The target is a thioredoxin family protein from Maribellus.

Target sequence: MIVAKNEIVSAKLENLQNKYLLEILDNSFQFNPEMRLSTVYEDTLSFIDILSKEPKLIFYFSGLTCESCVQSELLRLKGKSKDIDSDNIILLVAYENIRSLFLMCRSNEVNYPAYIILEDSFGLNADAQHLPYYFVADDYLWMKDFFAIDQNTPEITDKYLEIIFSKYFQ

Starting minibinder: MSRSGRRYRRAARRWADRVAEDFGISEEEAIDPLEELLESRLGGSPLSPRARRIADEARRFLEEYERENR

Predicted complex (target, then binder):
Amino acid sequence: MIVAKNEIVSAKLENLQNKYLLEILDNSFQFNPEMRLSTVYEDTLSFIDILSKEPKLIFYFSGLTCESCVQSELLRLKGKSKDIDSDNIILLVAYENIRSLFLMCRSNEVNYPAYIILEDSFGLNADAQHLPYYFVADDYLWMKDFFAIDQNTPEITDKYLEIIFSKYFQ
Amino acid sequence: MSRSGRRYRRAARRWADRVAEDFGISEEEAIDPLEELLESRLGGSPLSPRARRIADEARRFLEEYERENR
């Protein structure tokens, strides 16, 4: 009888539906070039300053993102990016303060450029749900290849990263 | 969660209910087509008939959602 397992099936279905809709809705977005960022050394800059004509893969998360989810994804990203120039990958984090970013980077041995957003968020639908995500950006400032991360489907995340690295960084 | 986030989730739930009701499939039966849709967005693979029908309903739903929340 499948009724006894409805709660597990319902939760998985809701996650997949949510991810599908978000990846359509949030994939149409123009960035504010003047969004204020900070480094761990307290240098402030604008979002356009971290971009170039070369595409960047951006991993975004916030202080409300589950810590184990972030750690698992950083491990996945490290494993998938061994042959990729670390300057092609950027961590963009909505933390309350720079010290939290520094500690996260040190404890996870992060070697990508990492910045704290000095504003609340981009205002995406995924942001209203405090979800982590990937996207690609360059100095045209349009969202490309938005991907809402769901840790219950890690095989899809692996495929996304493989496709992105092949598409932009080969 | 913000007010717009709660509005979005209620609307997405209405989409899920409509898919289950209109196509006569259980929630369990919808999982494989949705995973197919997610993977198709990455690689552009052809969709099965069931996944295509679910995608068509999602597009219709999103058009309605955006119209109602302008």

All structures here are computer models, and every effect on binding is predicted from them rather than measured.

Round 1 makes two substitutions in the binder, R9Q and L34Y. Arg9, in helix 1, hydrogen-bonds to target Gln129, while Leu34, in helix 2, rests on target Leu13, Leu16 and Gln17. Predicted affinity is much higher, and this design becomes the incumbent, the one to beat. The pose shifts: Gln9 keeps the contact without the hydrogen bond, and Tyr34 spans target Leu16, Gln17 and Tyr20, hydrogen-bonding to Gln17. A ring with a polar tip plausibly suits this mixed surface, though the two substitutions are not separated.

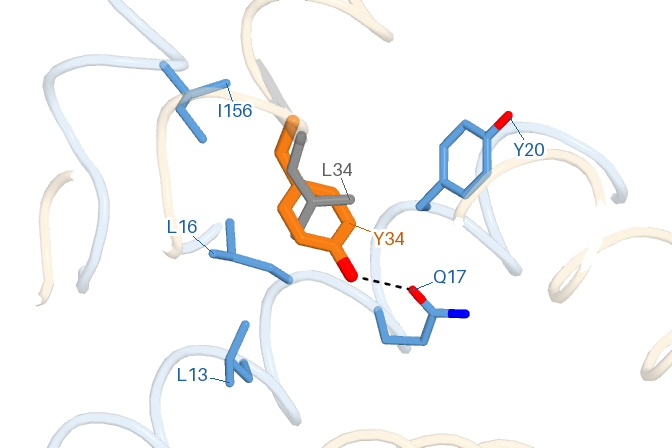
L34Y near target Leu16, Gln17 and Tyr20, with the old binder overlaid on the new pose (old side chain gray, new orange, target blue). Only one of the repeated predictions is pictured each time, with dashes for its possible hydrogen bonds; some don't hold up in repeat predictions, and the text doesn't count them.

Round 2 tries G5A, Y8F, Q9R and E27L. Binder Gly5 grazes target Gln129 and Gln9 packs against it, Tyr8 touches target Leu25 and Asn125, and Glu27 touches target Lys12. Predicted affinity is higher, so all four carry forward. Ala5 meets target Ala128, Phe8 sits on target Leu21 and Leu25, and Arg9 hydrogen-bonds to target Asn15. Leu27 covers target Lys12, Leu13 and Leu16. Matching nonpolar side chains to these leucines probably helps.

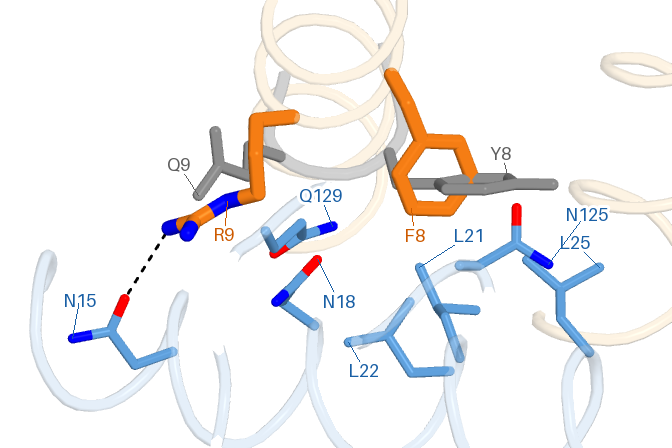
Y8F and Q9R near target Asn15, Leu21, Leu25 and Gln129.

Round 3 combines A12G, S26M and A58K. The binder's Ala12 and Ser26 only skim the target, but Ala58, in helix 3, packs against target Tyr20. Predicted affinity is much lower, with no reliable pose. Lysine may crowd the ring, and glycine may loosen helix 1.

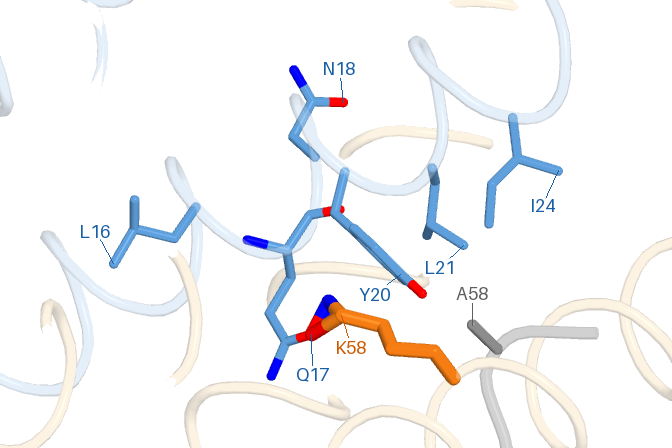
A58K near target Tyr20, Leu21 and Ile24.

In round 4 come D17H, A30V, E35V and L38W. The first three sites make only glancing contacts, whereas binder Leu38 nestles against target Phe147, Lys159 and Tyr160. The variant has much lower predicted affinity. Val30 gains target Leu13, and Trp38 reaches target Glu23 but leaves Lys159. Tryptophan may be too bulky here.

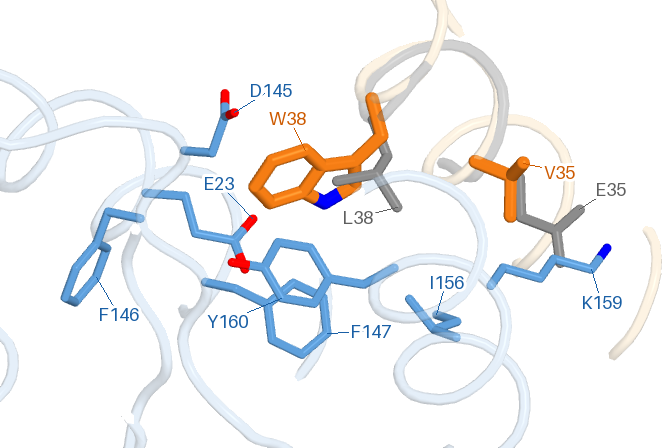
L38W and E35V near target Glu23, Phe147, Lys159 and Tyr160.

Round 5 tests R9L, I31L, Y34L and L37A. Binder Arg9 and Tyr34 hydrogen-bond to target Asn15 and Gln17, Ile31 touches target Thr153 and Ile156, and Leu37 touches target Tyr20. Predicted affinity is much lower, and the model cannot place the binder with confidence. Removing two hydrogen-bonding groups while trimming the cover over Tyr20 is a possible cause.

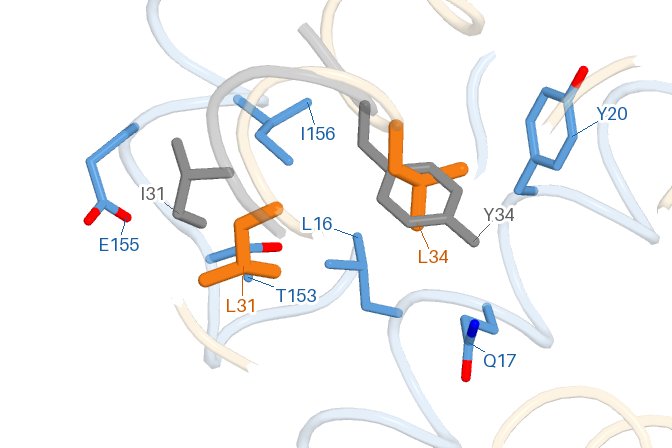
Y34L and I31L overlaid on the earlier pose, near target Gln17, Tyr20 and Ile156.

Round 6 introduces R9K, A12R, E39T and A58V. Binder Arg9 contacts target Asn15, Asn18 and Gln129, Ala12 skims target Asn18 and Leu21, Glu39 forms a salt bridge with target Lys159, and Ala58 meets target Tyr20. The result is much lower predicted affinity. Arg12, Thr39 and Val58 all find new packing, but Lys9 holds no steady contact and the salt bridge is gone. Positive charge alone seems not to replace arginine's broad hydrogen-bonding tip.

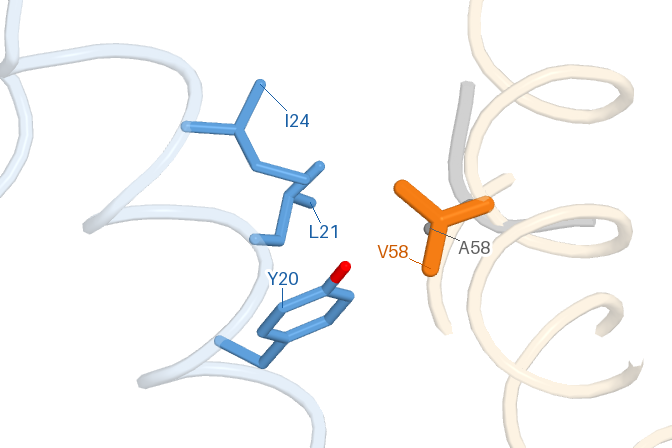
A58V near target Tyr20, Leu21 and Ile24.

Round 7 alters helix 2 with L27F, E35K and E39R. Binder Leu27 lies on target Lys12, Leu13 and Leu16, Glu35 brushes target Lys159, and Glu39 pairs with that lysine. Predicted affinity comes out much lower, without a dependable pose. Two new positive charges near Lys159 could be repelled.

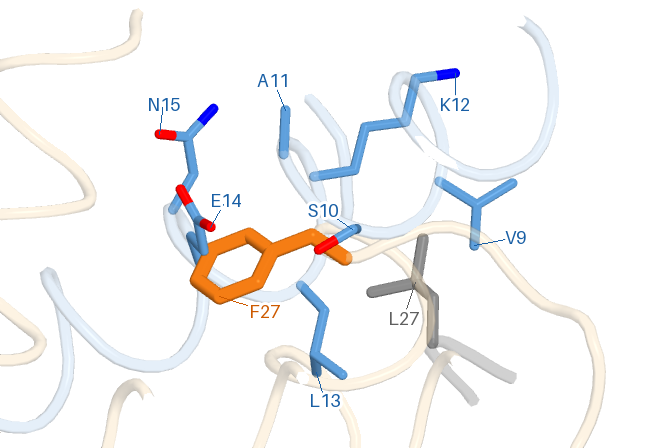
L27F overlaid on the earlier pose, near target Lys12 and Leu13.

Round 8 brings I31V, L38N and L42R. Binder Ile31 touches target Thr153 and Ile156, Leu38 touches target Phe147, Lys159 and Tyr160, and Leu42 touches target Asp145, Tyr160 and Ile163. Predicted affinity is much lower. The pose shifts, and although Arg42 forms a salt bridge with target Glu23, Asn38 leaves the aromatic patch for target Lys19. The new ion pair apparently cannot repay the lost nonpolar packing.

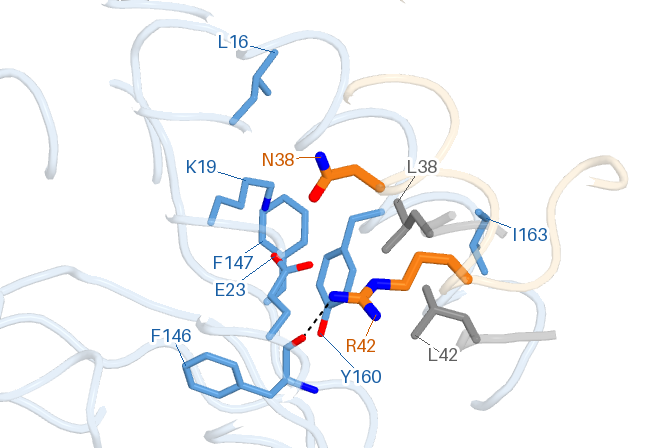
L42R and L38N near target Lys19, Glu23, Phe147 and Tyr160.

Round 9 pairs A5G with W15Y. Binder Ala5 touches target Ala128, and Trp15 lies against target Gln17 and Leu21. Predicted affinity is about unchanged, and the incumbent stays. Gly5 makes little contact and Tyr15 keeps only Leu21, but binder Ser2 gains a backbone hydrogen bond to target Ala128. Small losses and gains may cancel.

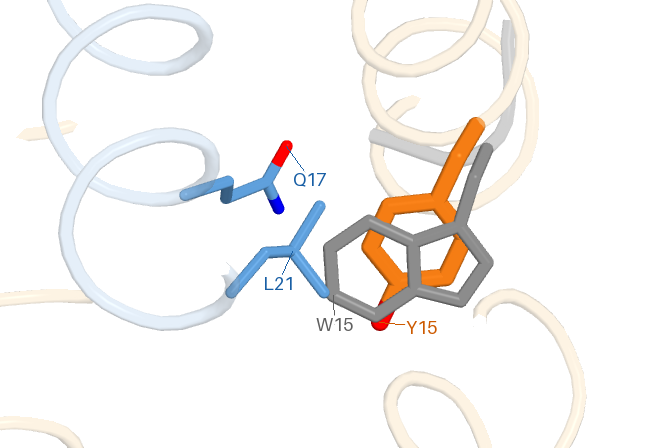
W15Y near target Gln17 and Leu21.

Round 10 reworks helix 1 with A5L, F8Y, R9V and V19W. Binder Ala5 meets target Ala128, Phe8 covers target Leu21 and Leu25, Arg9 hydrogen-bonds to target Asn15, and Val19 grazes target Gln17. This set gives much lower predicted affinity. Trp19 gains packing on target Leu13 and Gln17, but Tyr8 loses Leu21 and Val9 has no lasting contact. Valine is probably too short and nonpolar for arginine's role.

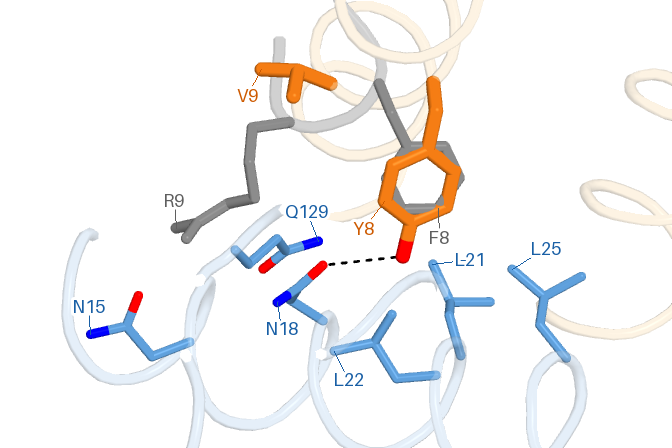
F8Y and R9V near target Asn15, Leu21, Leu25 and Gln129.

The substitutions in round 11 are A12N, E39K and L62Q. Binder Ala12 skims target Asn18 and Leu21, Glu39 pairs with target Lys159, and Leu62 packs on target Leu21, Ile24 and Leu25. Predicted affinity is much lower. Asn12 hydrogen-bonds to target Gln17 and the Glu14 backbone, but Lys39 faces a like charge and Gln62 retains only Leu25. Repulsion and poorer hydrophobic cover likely outweigh the new bonds.

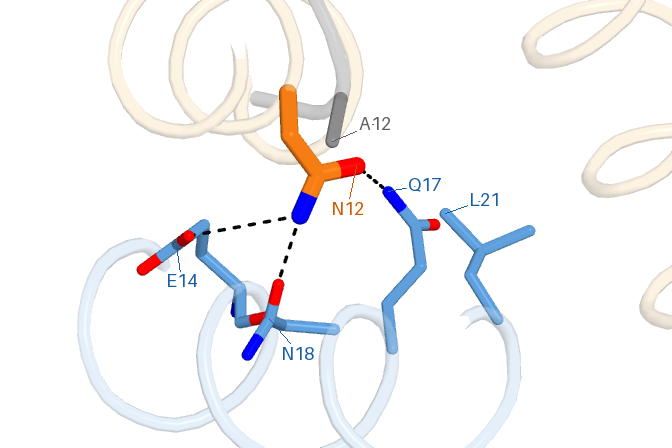
A12N near target Glu14, Gln17 and Asn18.

Round 12 applies L38A, E39D and A55I. Binder Leu38 sits on target Phe147, Lys159 and Tyr160, Glu39 pairs with that lysine, and Ala55 grazes target Tyr20. No trustworthy pose emerges, and predicted affinity is much lower. Alanine may leave a gap over the rings, and aspartate may fall short of the lysine.

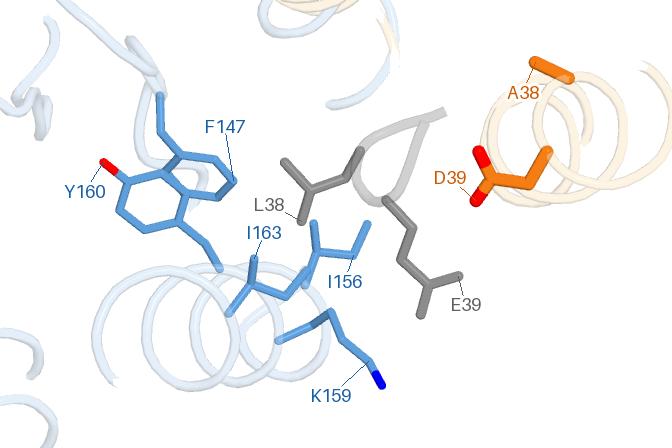
L38A and E39D overlaid on the earlier pose, near target Phe147, Lys159 and Tyr160.

Round 13 combines W15Y, A16Y and A55M. Binder Trp15 touches target Gln17 and Leu21, Ala16 touches target Glu14 and Gln17, and Ala55 grazes target Tyr20. Predicted affinity is higher, making this the incumbent. Tyr16 packs along target Glu14, Gln17 and Asn18, hydrogen-bonding to Asn18 and, through backbone, to Gln17. Binder Tyr34 loses its hydrogen bond, while Ser2 gains one to target Ala128. Tyr16 is the likeliest contributor, since Met55 remains marginal and W15Y was part of a neutral pair in round 9.

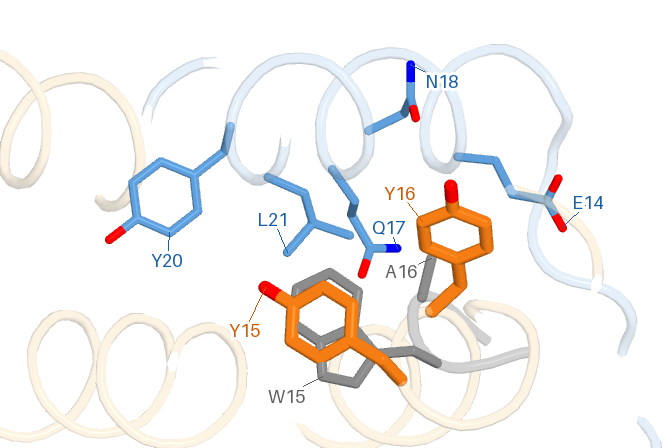
A16Y and W15Y near target Glu14, Gln17, Asn18 and Leu21.

Round 14 makes F8L and Y34I. Binder Phe8 rests on target Leu21 and Leu25, and Tyr34 on target Leu16, Gln17 and Tyr20. Predicted affinity is much lower, and the pose is uncertain. Both replacements are hydrophobic, which suggests that ring size or shape matters at one or both sites.

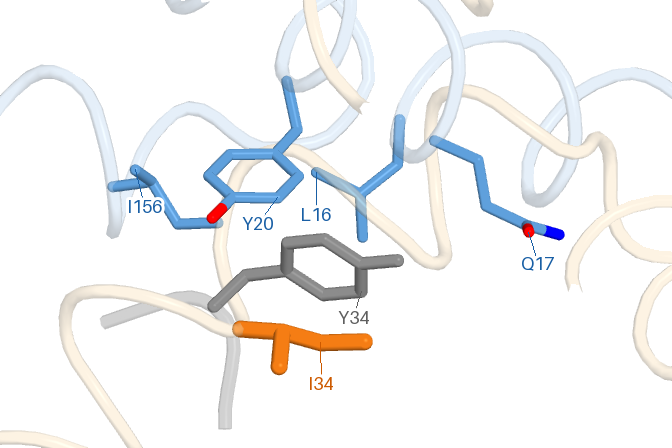
Y34I overlaid on the earlier pose, near target Leu16, Gln17 and Tyr20.

Round 15 tests Y16A, Y34L and M55A. Binder Tyr16 hydrogen-bonds to target Gln17 and Asn18, Tyr34 spans target Leu16, Gln17 and Tyr20, and Met55 brushes that same Tyr20. These give much lower predicted affinity. Ala16 still touches the target but makes neither hydrogen bond. Leu34 keeps all three neighbors, so the contacts alone do not reveal any cost there.

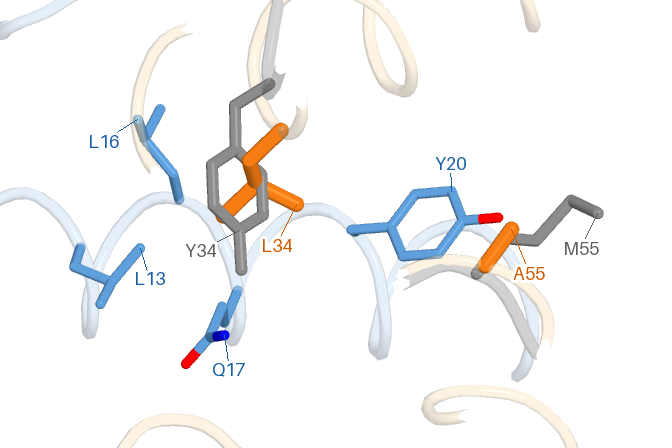
Y34L and M55A near target Leu16, Gln17 and Tyr20, with the old binder overlaid on the new pose.

Round 16 tries L37M, R41K, L42A and I54H. Binder Leu37 and Ile54 both pack against target Tyr20. Arg41 forms a salt bridge with target Glu23 and hydrogen-bonds to the target's Phe146 backbone, and Leu42 lies on target Tyr160 and Ile163. Predicted affinity is much lower, with no convincing pose. Lysine may not manage both polar contacts, and alanine offers little cover.

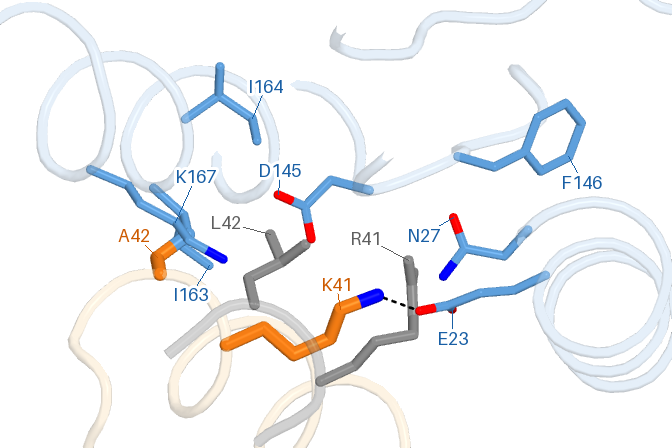
R41K and L42A near target Glu23, Phe146 and Ile163.

Round 17 introduces S2N, I31M, L42R and I54L. Binder Ser2 hydrogen-bonds to the backbone of target Ala128, while Ile31, Leu42 and Ile54 touch target Ile156, Ile163 and Tyr20, respectively. The model gives much lower predicted affinity and no settled pose. Arg42 may suit a largely nonpolar site poorly, though it also came with other changes in round 8.

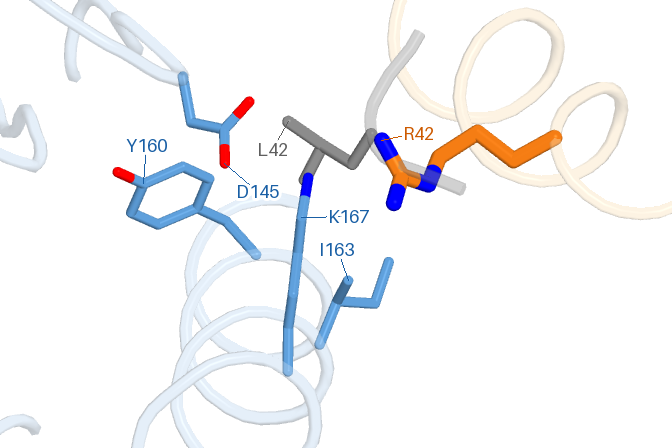
L42R overlaid on the earlier pose, near target Tyr160, Ile163 and Lys167.

Round 18 combines S2E, R9N, A12G and D17S. Binder Ser2 and Arg9 hydrogen-bond to target Ala128 and Asn15, Ala12 grazes target Leu21, and Asp17 has no steady contact. Predicted affinity is much lower, and the placement is unreliable. Asparagine may lack the needed reach, and glycine may weaken the helix.

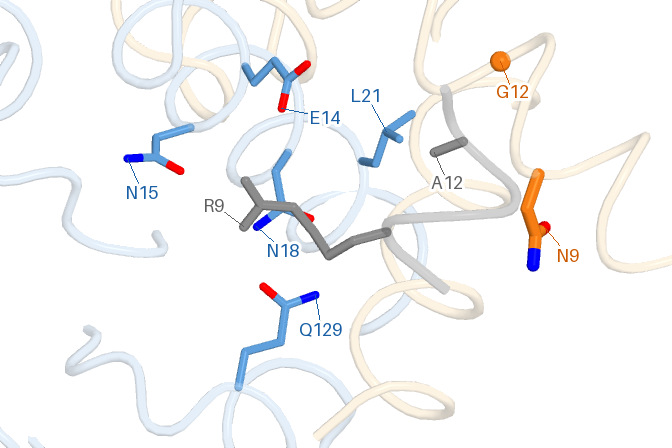
R9N and A12G overlaid on the earlier pose, near target Asn15, Asn18 and Gln129.

The best design is the incumbent from round 13, with a confidently modelled interface and much higher predicted affinity than the start. It carries G5A, Y8F, W15Y, A16Y, E27L, L34Y and A55M.

Final sequence: MSRSARRFRRAARRYYDRVAEDFGISLEEAIDPYEELLESRLGGSPLSPRARRIMDEARRFLEEYERENR

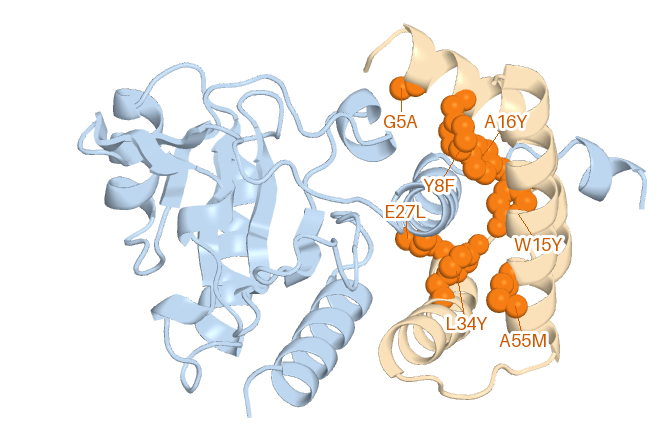
The final complex, with the target pale blue, the binder pale orange and side chains that differ from the start as orange spheres.

Every round changed several residues, so preferences at single positions remain inferences. The predictions favor hydrophobic cover along the target helix running from Leu13 to Leu25. Binder Leu27 covers target Leu13 and Leu16, while Tyr34, Leu37, Ile54 and a small Ala58 surround target Tyr20. Binder Phe8, Tyr15, Phe61 and Leu62 gather on target Leu21, with Phe8 and Leu62 reaching target Leu25. Leucines at binder positions 38 and 42 suit the neighboring patch of target Phe147, Tyr160 and Ile163.

At the polar edges, the predictions favor long side chains with matching partners: binder Arg9 with target Asn15, Tyr16 with target Asn18, Glu39 with target Lys159, and Arg41 with target Glu23. They disfavor designs that shrink the rings at binder positions 8 and 34, put positive charge opposite target Lys159, resize binder Leu38, or trade hydrophobic packing for a new hydrogen bond or salt bridge.